Designing a minibinder against a LeuA allosteric domain

The target is a protein from the Terrabacteria group that contains the allosteric (dimerisation) domain of 2-isopropylmalate synthase, LeuA. The site takes in a beta strand, a neighbouring helix and nearby loops, and it is rich in charged residues.

Target sequence: MGAARLRVNRLKVEREGGRVRVDVELSHNGQTTLGHGESAEGQQPTVLAAAAATVAALNEFLPAPWRLRCDAAVTQSVAQRDTVIVELQLRSEEVEERLVGSAVADRIPEEAAVRAVLNAAERRTTPLL

Starting binder, 92 residues: MIKSLSEFLKEFEEKGVIPDEYLEIDEEEGYVKGYLAVKLKNGNYLVIPFLEKDGKIYELSIEVPAEEYKSLDPREFFEKYAKIEDGKLVAN

Co-folded model of the target and the binder:
Amino acid sequence: MGAARLRVNRLKVEREGGRVRVDVELSHNGQTTLGHGESAEGQQPTVLAAAAATVAALNEFLPAPWRLRCDAAVTQSVAQRDTVIVELQLRSEEVEERLVGSAVADRIPEEAAVRAVLNAAERRTTPLL
Amino acid sequence: MIKSLSEFLKEFEEKGVIPDEYLEIDEEEGYVKGYLAVKLKNGNYLVIPFLEKDGKIYELSIEVPAEEYKSLDPREFFEKYAKIEDGKLVAN
């Protein structure tokens, strides 16, 4: 189970007063973490907020000095389907590595942003968990 | 229904209905489940629990009084209003 993969326990997207709030809950080995993101309403801001929330939740699993940062998240339409592409940086005290991931939006774009982050990070972060 | 959850959600968007809340919960049982919520003009919430498996969506439509909706823990929502039986979503 621990060698398997992170799972997305919950994704919540709330809209209120022109703002979008995204909460992501991840689980691994019976432990859960929660990340938050918020933005103005808009296609690109909301996927960035969702990616940031996922990175925040994932960072709670990473041992010091490792940390992820979300640098970009964009939605791109291909063949009548939206794809979210994310760019992350994984860093430690002396190492910095760029990670790229993507996911097709089969549900809402925010959910694809979550999967894109996990796609980008999984291979490099799984050994650290 | 043979449409994807994405196609279902786009139908709401095309009708000008923007959900006030979208919730998606753990897929360990091989399903994607969650709900949408839309505040109605009468003050109640139209809550649409959904279940997607193998690209096929099932949904219900439940009108919930505002006070009940606002007081409910999102995780408890599914236990109160909907359950999964034989790969289908049914009202509880």

No binder here has been made or assayed, so all structures and outcomes are computed predictions. Each variant is built on the current lead, the best design up to that point, and compared with it. Edits always refer to the binder.

Problem: Loop residue E28 of the starting binder rests against the target's R7 and forms a salt bridge with it. What does E28V do?

Solution: Predicted affinity falls sharply, and the edit is dropped. The variant has no reliable modelled pose, so there are no contacts to explain the result. Valine's branched side chain may suit this loop poorly, or the starting pose may be easily upset.

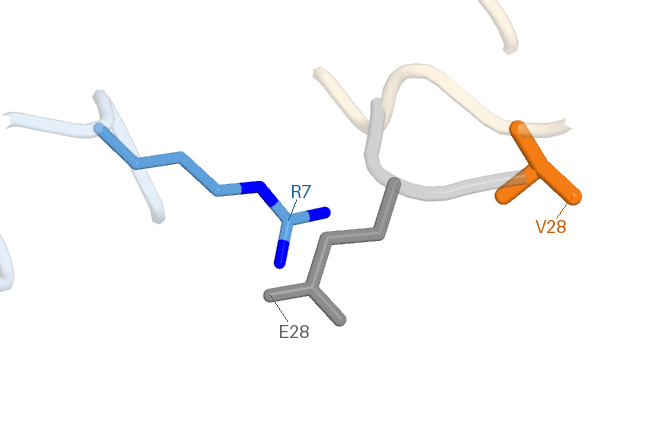
E28V beside the target's R7, with the old side chain in gray, the new one in orange and target residues in blue. Here and below, any dashes link polar atoms that lie close in one sampled model; the text goes by what most predictions agree on, which may be fewer bonds.

Problem: E21, on the binder's first strand, lies against the target's K12 and E14, pairing with the lysine but sharing the glutamate's charge. How does E21I fare?

Solution: It is a far better predicted binder and becomes the current lead. The pose shifts: I21 takes over from the binder's Y22, making a backbone hydrogen bond with the target's V13 and packing on its I108. The strand pairing appears to slip by one residue, probably because isoleucine favors strands and makes a good nonpolar partner for I108.

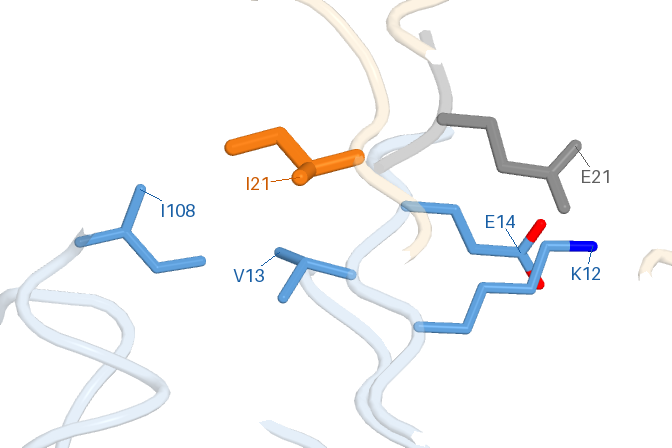
E21I with the target's K12, V13, E14 and I108.

Problem: Further along that strand, I25 packs against the target's V8 and E111 and bonds to the backbone of its N9. What follows from I25E?

Solution: The edit is expected to hurt badly and is discarded. E25 keeps the backbone bond and forms salt bridges with the target's R7, R107 and R115, but gives up the packing and sits near the like-charged E111. The new ion pairs apparently cannot replace a snug nonpolar fit.

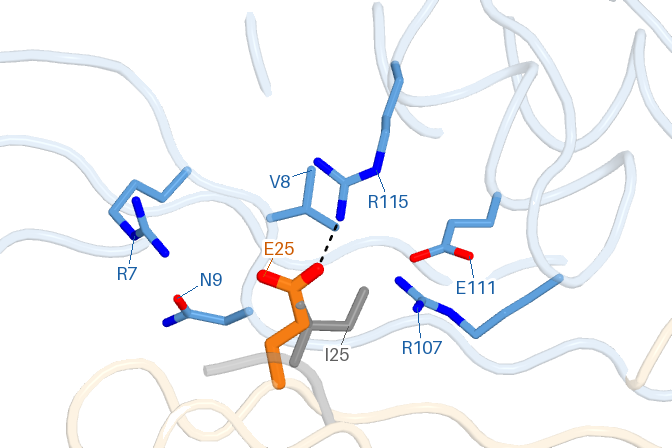
I25E among the target's V8, N9, R107, E111 and R115.

Problem: Strand residue D20 touches the target's E14, despite their like charges, and hydrogen-bonds to the backbone of its R15. What is the effect of D20F?

Solution: This variant is a poorer predicted binder, so D20 stays. F20 leans on the target's K12 instead, and the binder's P74 loses its contact with that lysine. A phenyl ring cannot supply aspartate's hydrogen bond, which probably outweighs any relief from repulsion.

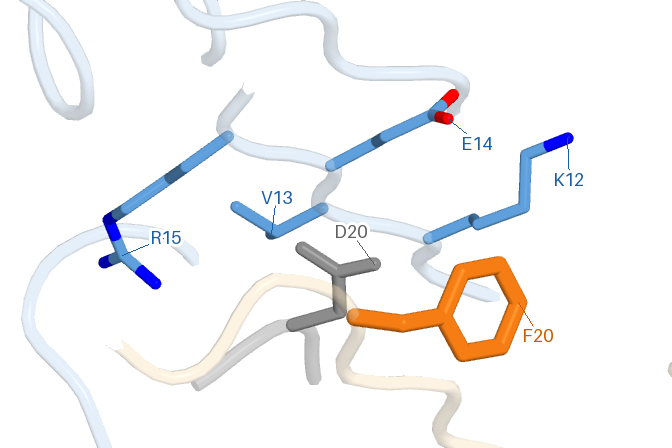
D20F with the target's K12, V13, E14 and R15.

Problem: Loop residue E27 forms salt bridges with the target's R7 and R115. What happens with E27M?

Solution: Predicted affinity falls steeply, and the lead is unchanged. The pose moves, with M27 packing on the target's V8, N9 and E111 and bonding to the N9 backbone, while the binder's I21 now pairs with the target's R15. Methionine seems to take the place I25 held, drawing the strand into a less favorable alignment.

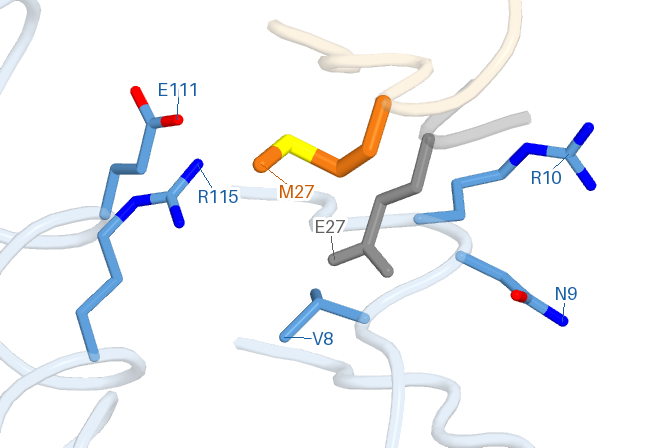
E27M near the target's V8, N9, E111 and R115, with the old binder laid onto the new pose.

Problem: In the current lead, E28 still touches the target's R7 and pairs with its charge. What does E28D do?

Solution: Predicted affinity holds about level, and the edit is not kept. D28 retains the salt bridge without the packing, which suggests that glutamate's extra length adds little.

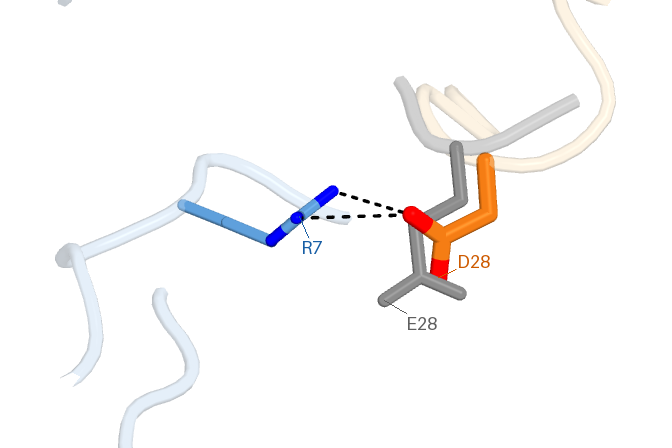
E28D beside the target's R7.

Problem: Strand residue E24 lies along the target's R10 and forms a salt bridge with it. How does E24F compare?

Solution: The edit is expected to hurt and is set aside. F24 still packs on R10, but without the salt bridge, and the binder's Y22, P74 and R75 lose contacts with the target's R10 or K12. The bulky, uncharged ring may disturb this polar cluster.

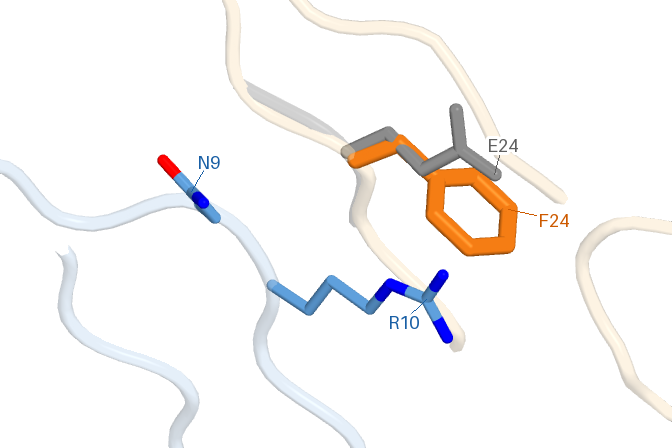
E24F with the target's N9 and R10.

Problem: L5, in the binder's first helix, rests on the target's R107. What comes of L5V?

Solution: The variant is a comparable predicted binder, and L5 remains. Valine still reaches R107, so the smaller nonpolar side chain seems sufficient.

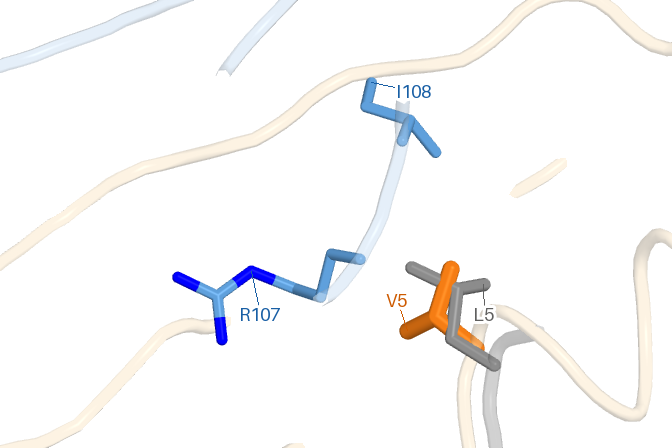
L5V with the target's R107 and I108.

Problem: Loop residue I18 packs against the target's R15. What is the result of I18V?

Solution: Predicted affinity barely moves, and the lead stands. V18 keeps the same contact, so isoleucine's extra carbon probably contributes little.

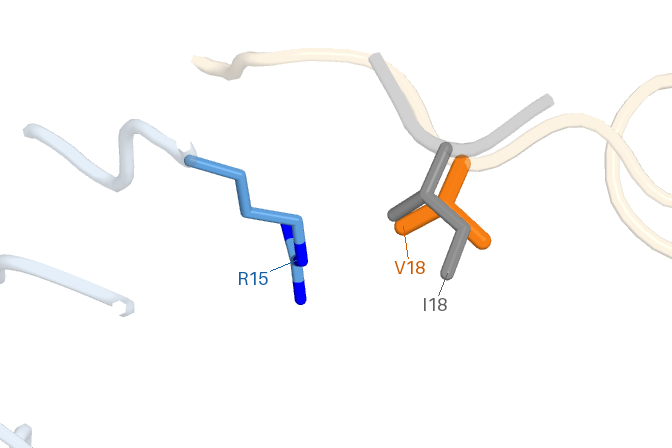
I18V beside the target's R15.

Problem: E52, on the binder's fourth strand, contacts the target's R107 through packing and a salt bridge. What does E52Q do?

Solution: It is expected to make little difference and is not adopted. The neutral Q52 only grazes R107, which suggests that this salt bridge is dispensable.

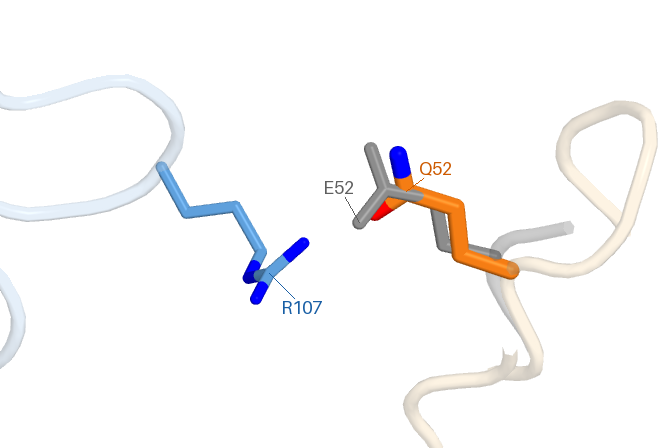
E52Q beside the target's R107.

Problem: I25 sits against the target's V8 and E111, with its backbone bonded to N9. How does I25R fare?

Solution: It is a much poorer predicted binder and is rejected. R25 keeps the backbone bond, loses the packing and brings positive charge near the target's R107. The binder's E27 also loses its bridge to the target's R115. With both charges faring badly, the likely need here is nonpolar packing.

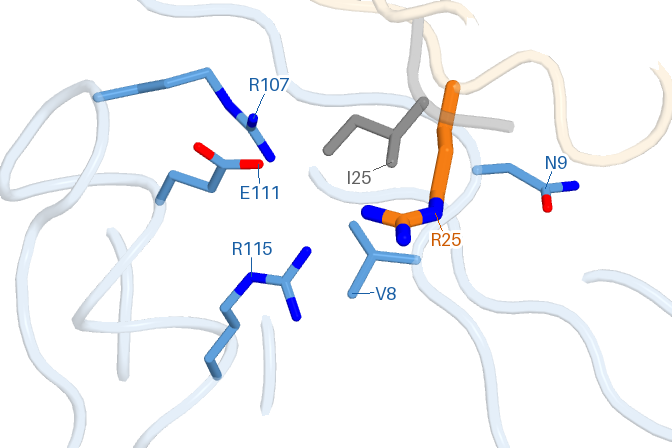
I25R among the target's V8, N9, R107, E111 and R115.

Problem: Helix residue L9 just brushes the target's I108, while E27 pairs with its R7 and R115. What follows from L9E+E27D?

Solution: Predicted affinity falls, and neither edit is kept. E9 lies near the target's like-charged E110, and the shorter D27 holds R115 but loses R7. Repulsion, reduced reach or both could be responsible.

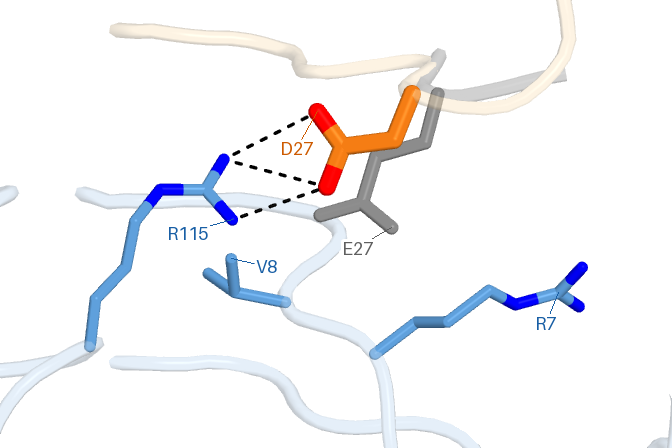
E27D with the target's R7, V8 and R115.

Problem: I18 rests on the target's R15, and E59, on the binder's fifth strand, has no stable contact with the target. What is the effect of I18K+E59Y?

Solution: The pair is expected to help, and both edits enter the current lead. K18 still packs on R15, despite the like charge, and adds a salt bridge to the target's E41. Y59 makes no lasting contact. The new bridge is a plausible cause, but neither edit is tried alone.

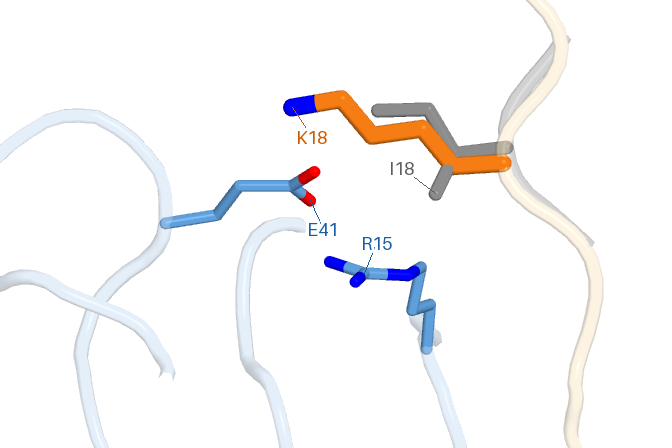
I18K with the target's R15 and E41.

Problem: D20 touches the target's E14 and bonds to its R15 backbone. Strand residue Y22 packs on the target's R10 and K12 and hydrogen-bonds to R10. What does D20E+Y22D do?

Solution: The result is a poorer predicted binder, and both edits are dropped. E20 keeps the hydrogen bond. D22 touches K12 and forms a salt bridge with R10, while the binder's E24 loses its hold on that arginine. Losing tyrosine's broad surface may be the cost, though the edit at 20 could share the blame.

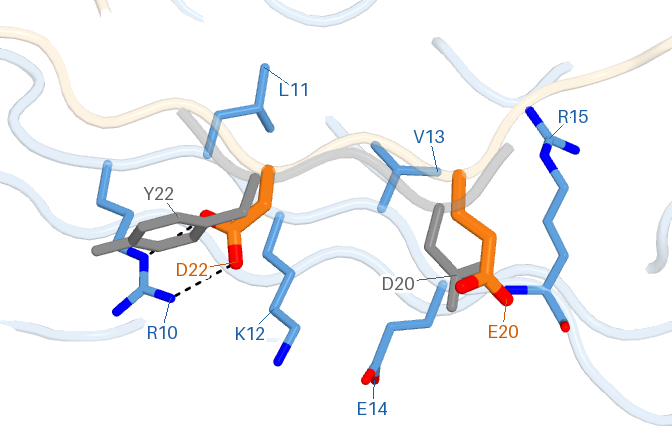
D20E+Y22D along the target's strand from R10 to R15.

Problem: Loop residue L60 makes no persistent contact with the target. What happens with L60F?

Solution: Predicted affinity rises, and this variant becomes the current lead. F60 makes no stable target contact either, and the binder's Y22 and E24 lose their polar bonds to the target's R10. The contacts do not explain the gain; better packing within the binder is one possibility.

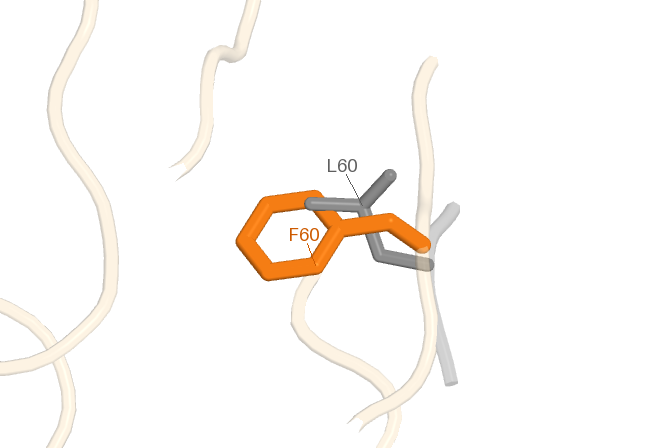
L60F, with no target residue close enough to be drawn.

Problem: E28 forms a salt bridge with the target's R7 in this lead too. How does E28A compare?

Solution: Predicted affinity is essentially unchanged, and E28 is retained. A28 has no lasting target contact, so the bridge appears optional here. The earlier result with valine may therefore reflect its shape or the different starting pose more than the lost charge.

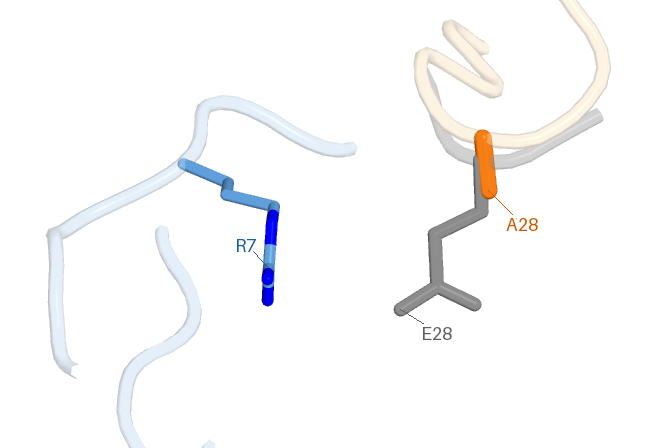
E28A near the target's R7.

Problem: Y22 lies across the target's R10 and K12, and K70, in the binder's second helix, pairs with the target's E16. What comes of Y22Q+K70N?

Solution: Together they are expected to hurt, so neither is carried forward. Q22 still touches R10 and K12, but N70 loses E16, and the binder's I25 comes away from the target's E111. The missing salt bridge, the missing ring or both may account for the decline.

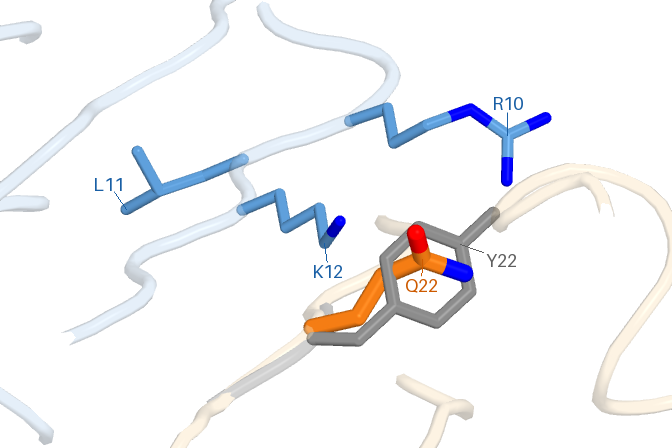
Y22Q with the target's R10, L11 and K12.

Problem: Loop residue D73 forms a salt bridge with the target's R10. What does D73W do?

Solution: This is a poorer predicted binder, and D73 stays. Tryptophan finds no stable contact with the target, so it probably gives up a useful charge pair for nothing in return.

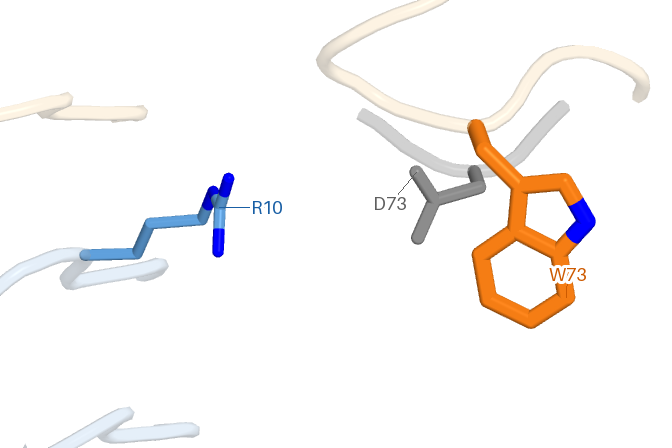
D73W near the target's R10.

Problem: The current lead now carries K18, Y59 and F60, and its I25 still packs on the target's V8 and E111. How does I25E fare in this setting?

Solution: Predicted affinity falls, though less steeply than before, and the edit is dropped. E25 keeps the backbone bond to the target's N9 and pairs with its R115, but loses the packing and lies near the like-charged E111. The binder's E27 loses R115, and its K18 loses the target's E41. Once more, charge seems a poor substitute for nonpolar contact.

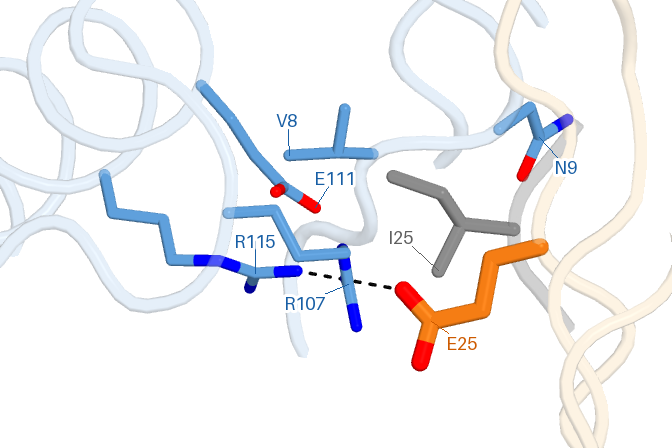
I25E in this lead, among the target's V8, N9, R107, E111 and R115.

The best design overall carries I18K+E21I+E59Y+L60F. It is a far better predicted binder than the start, and its interface is modelled with confidence.

Final sequence: MIKSLSEFLKEFEEKGVKPDIYLEIDEEEGYVKGYLAVKLKNGNYLVIPFLEKDGKIYYFSIEVPAEEYKSLDPREFFEKYAKIEDGKLVAN

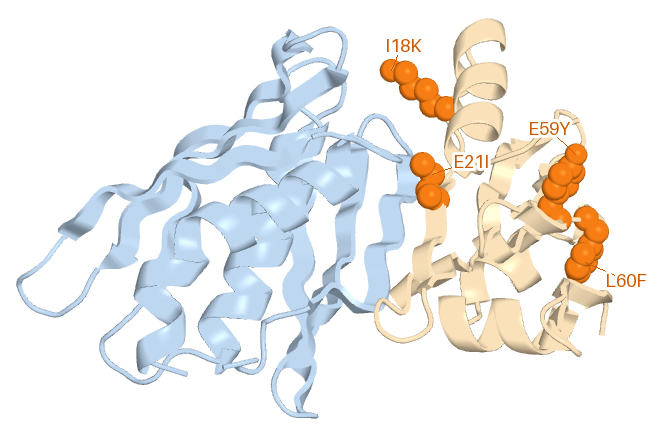
The final complex, with the target in pale blue, the binder in pale orange and side chains that differ from the start as orange spheres.

The predictions favor a binder strand that pairs with the target's strand, with binder positions 21, 23 and 25 bonding to the backbone of the target's V13, L11 and N9. Nonpolar side chains suit these positions: I21 and L23 pack on the target's I108, and I25 on its V8 and E111. Either charge at 25 is best avoided, even when it brings new salt bridges.

Around this core, the predictions favor polar partners: D20 for the target's R15 backbone, E27 for its R115, and D73 and E24 near its R10. Large aromatics at 20, 24 or 73 are expected to hurt, as is methionine at 27, which shifts the pairing. K18 opposite the target's E41, K70 opposite its E16 and Y22 across its R10 and K12 look worth keeping, as does Y59, though their support comes only from paired edits. F60 is favored without any steady target contact. Positions 5 and 52 tolerate conservative edits, and 28 accepts aspartate or alanine in the leads tried, although valine there calls for caution.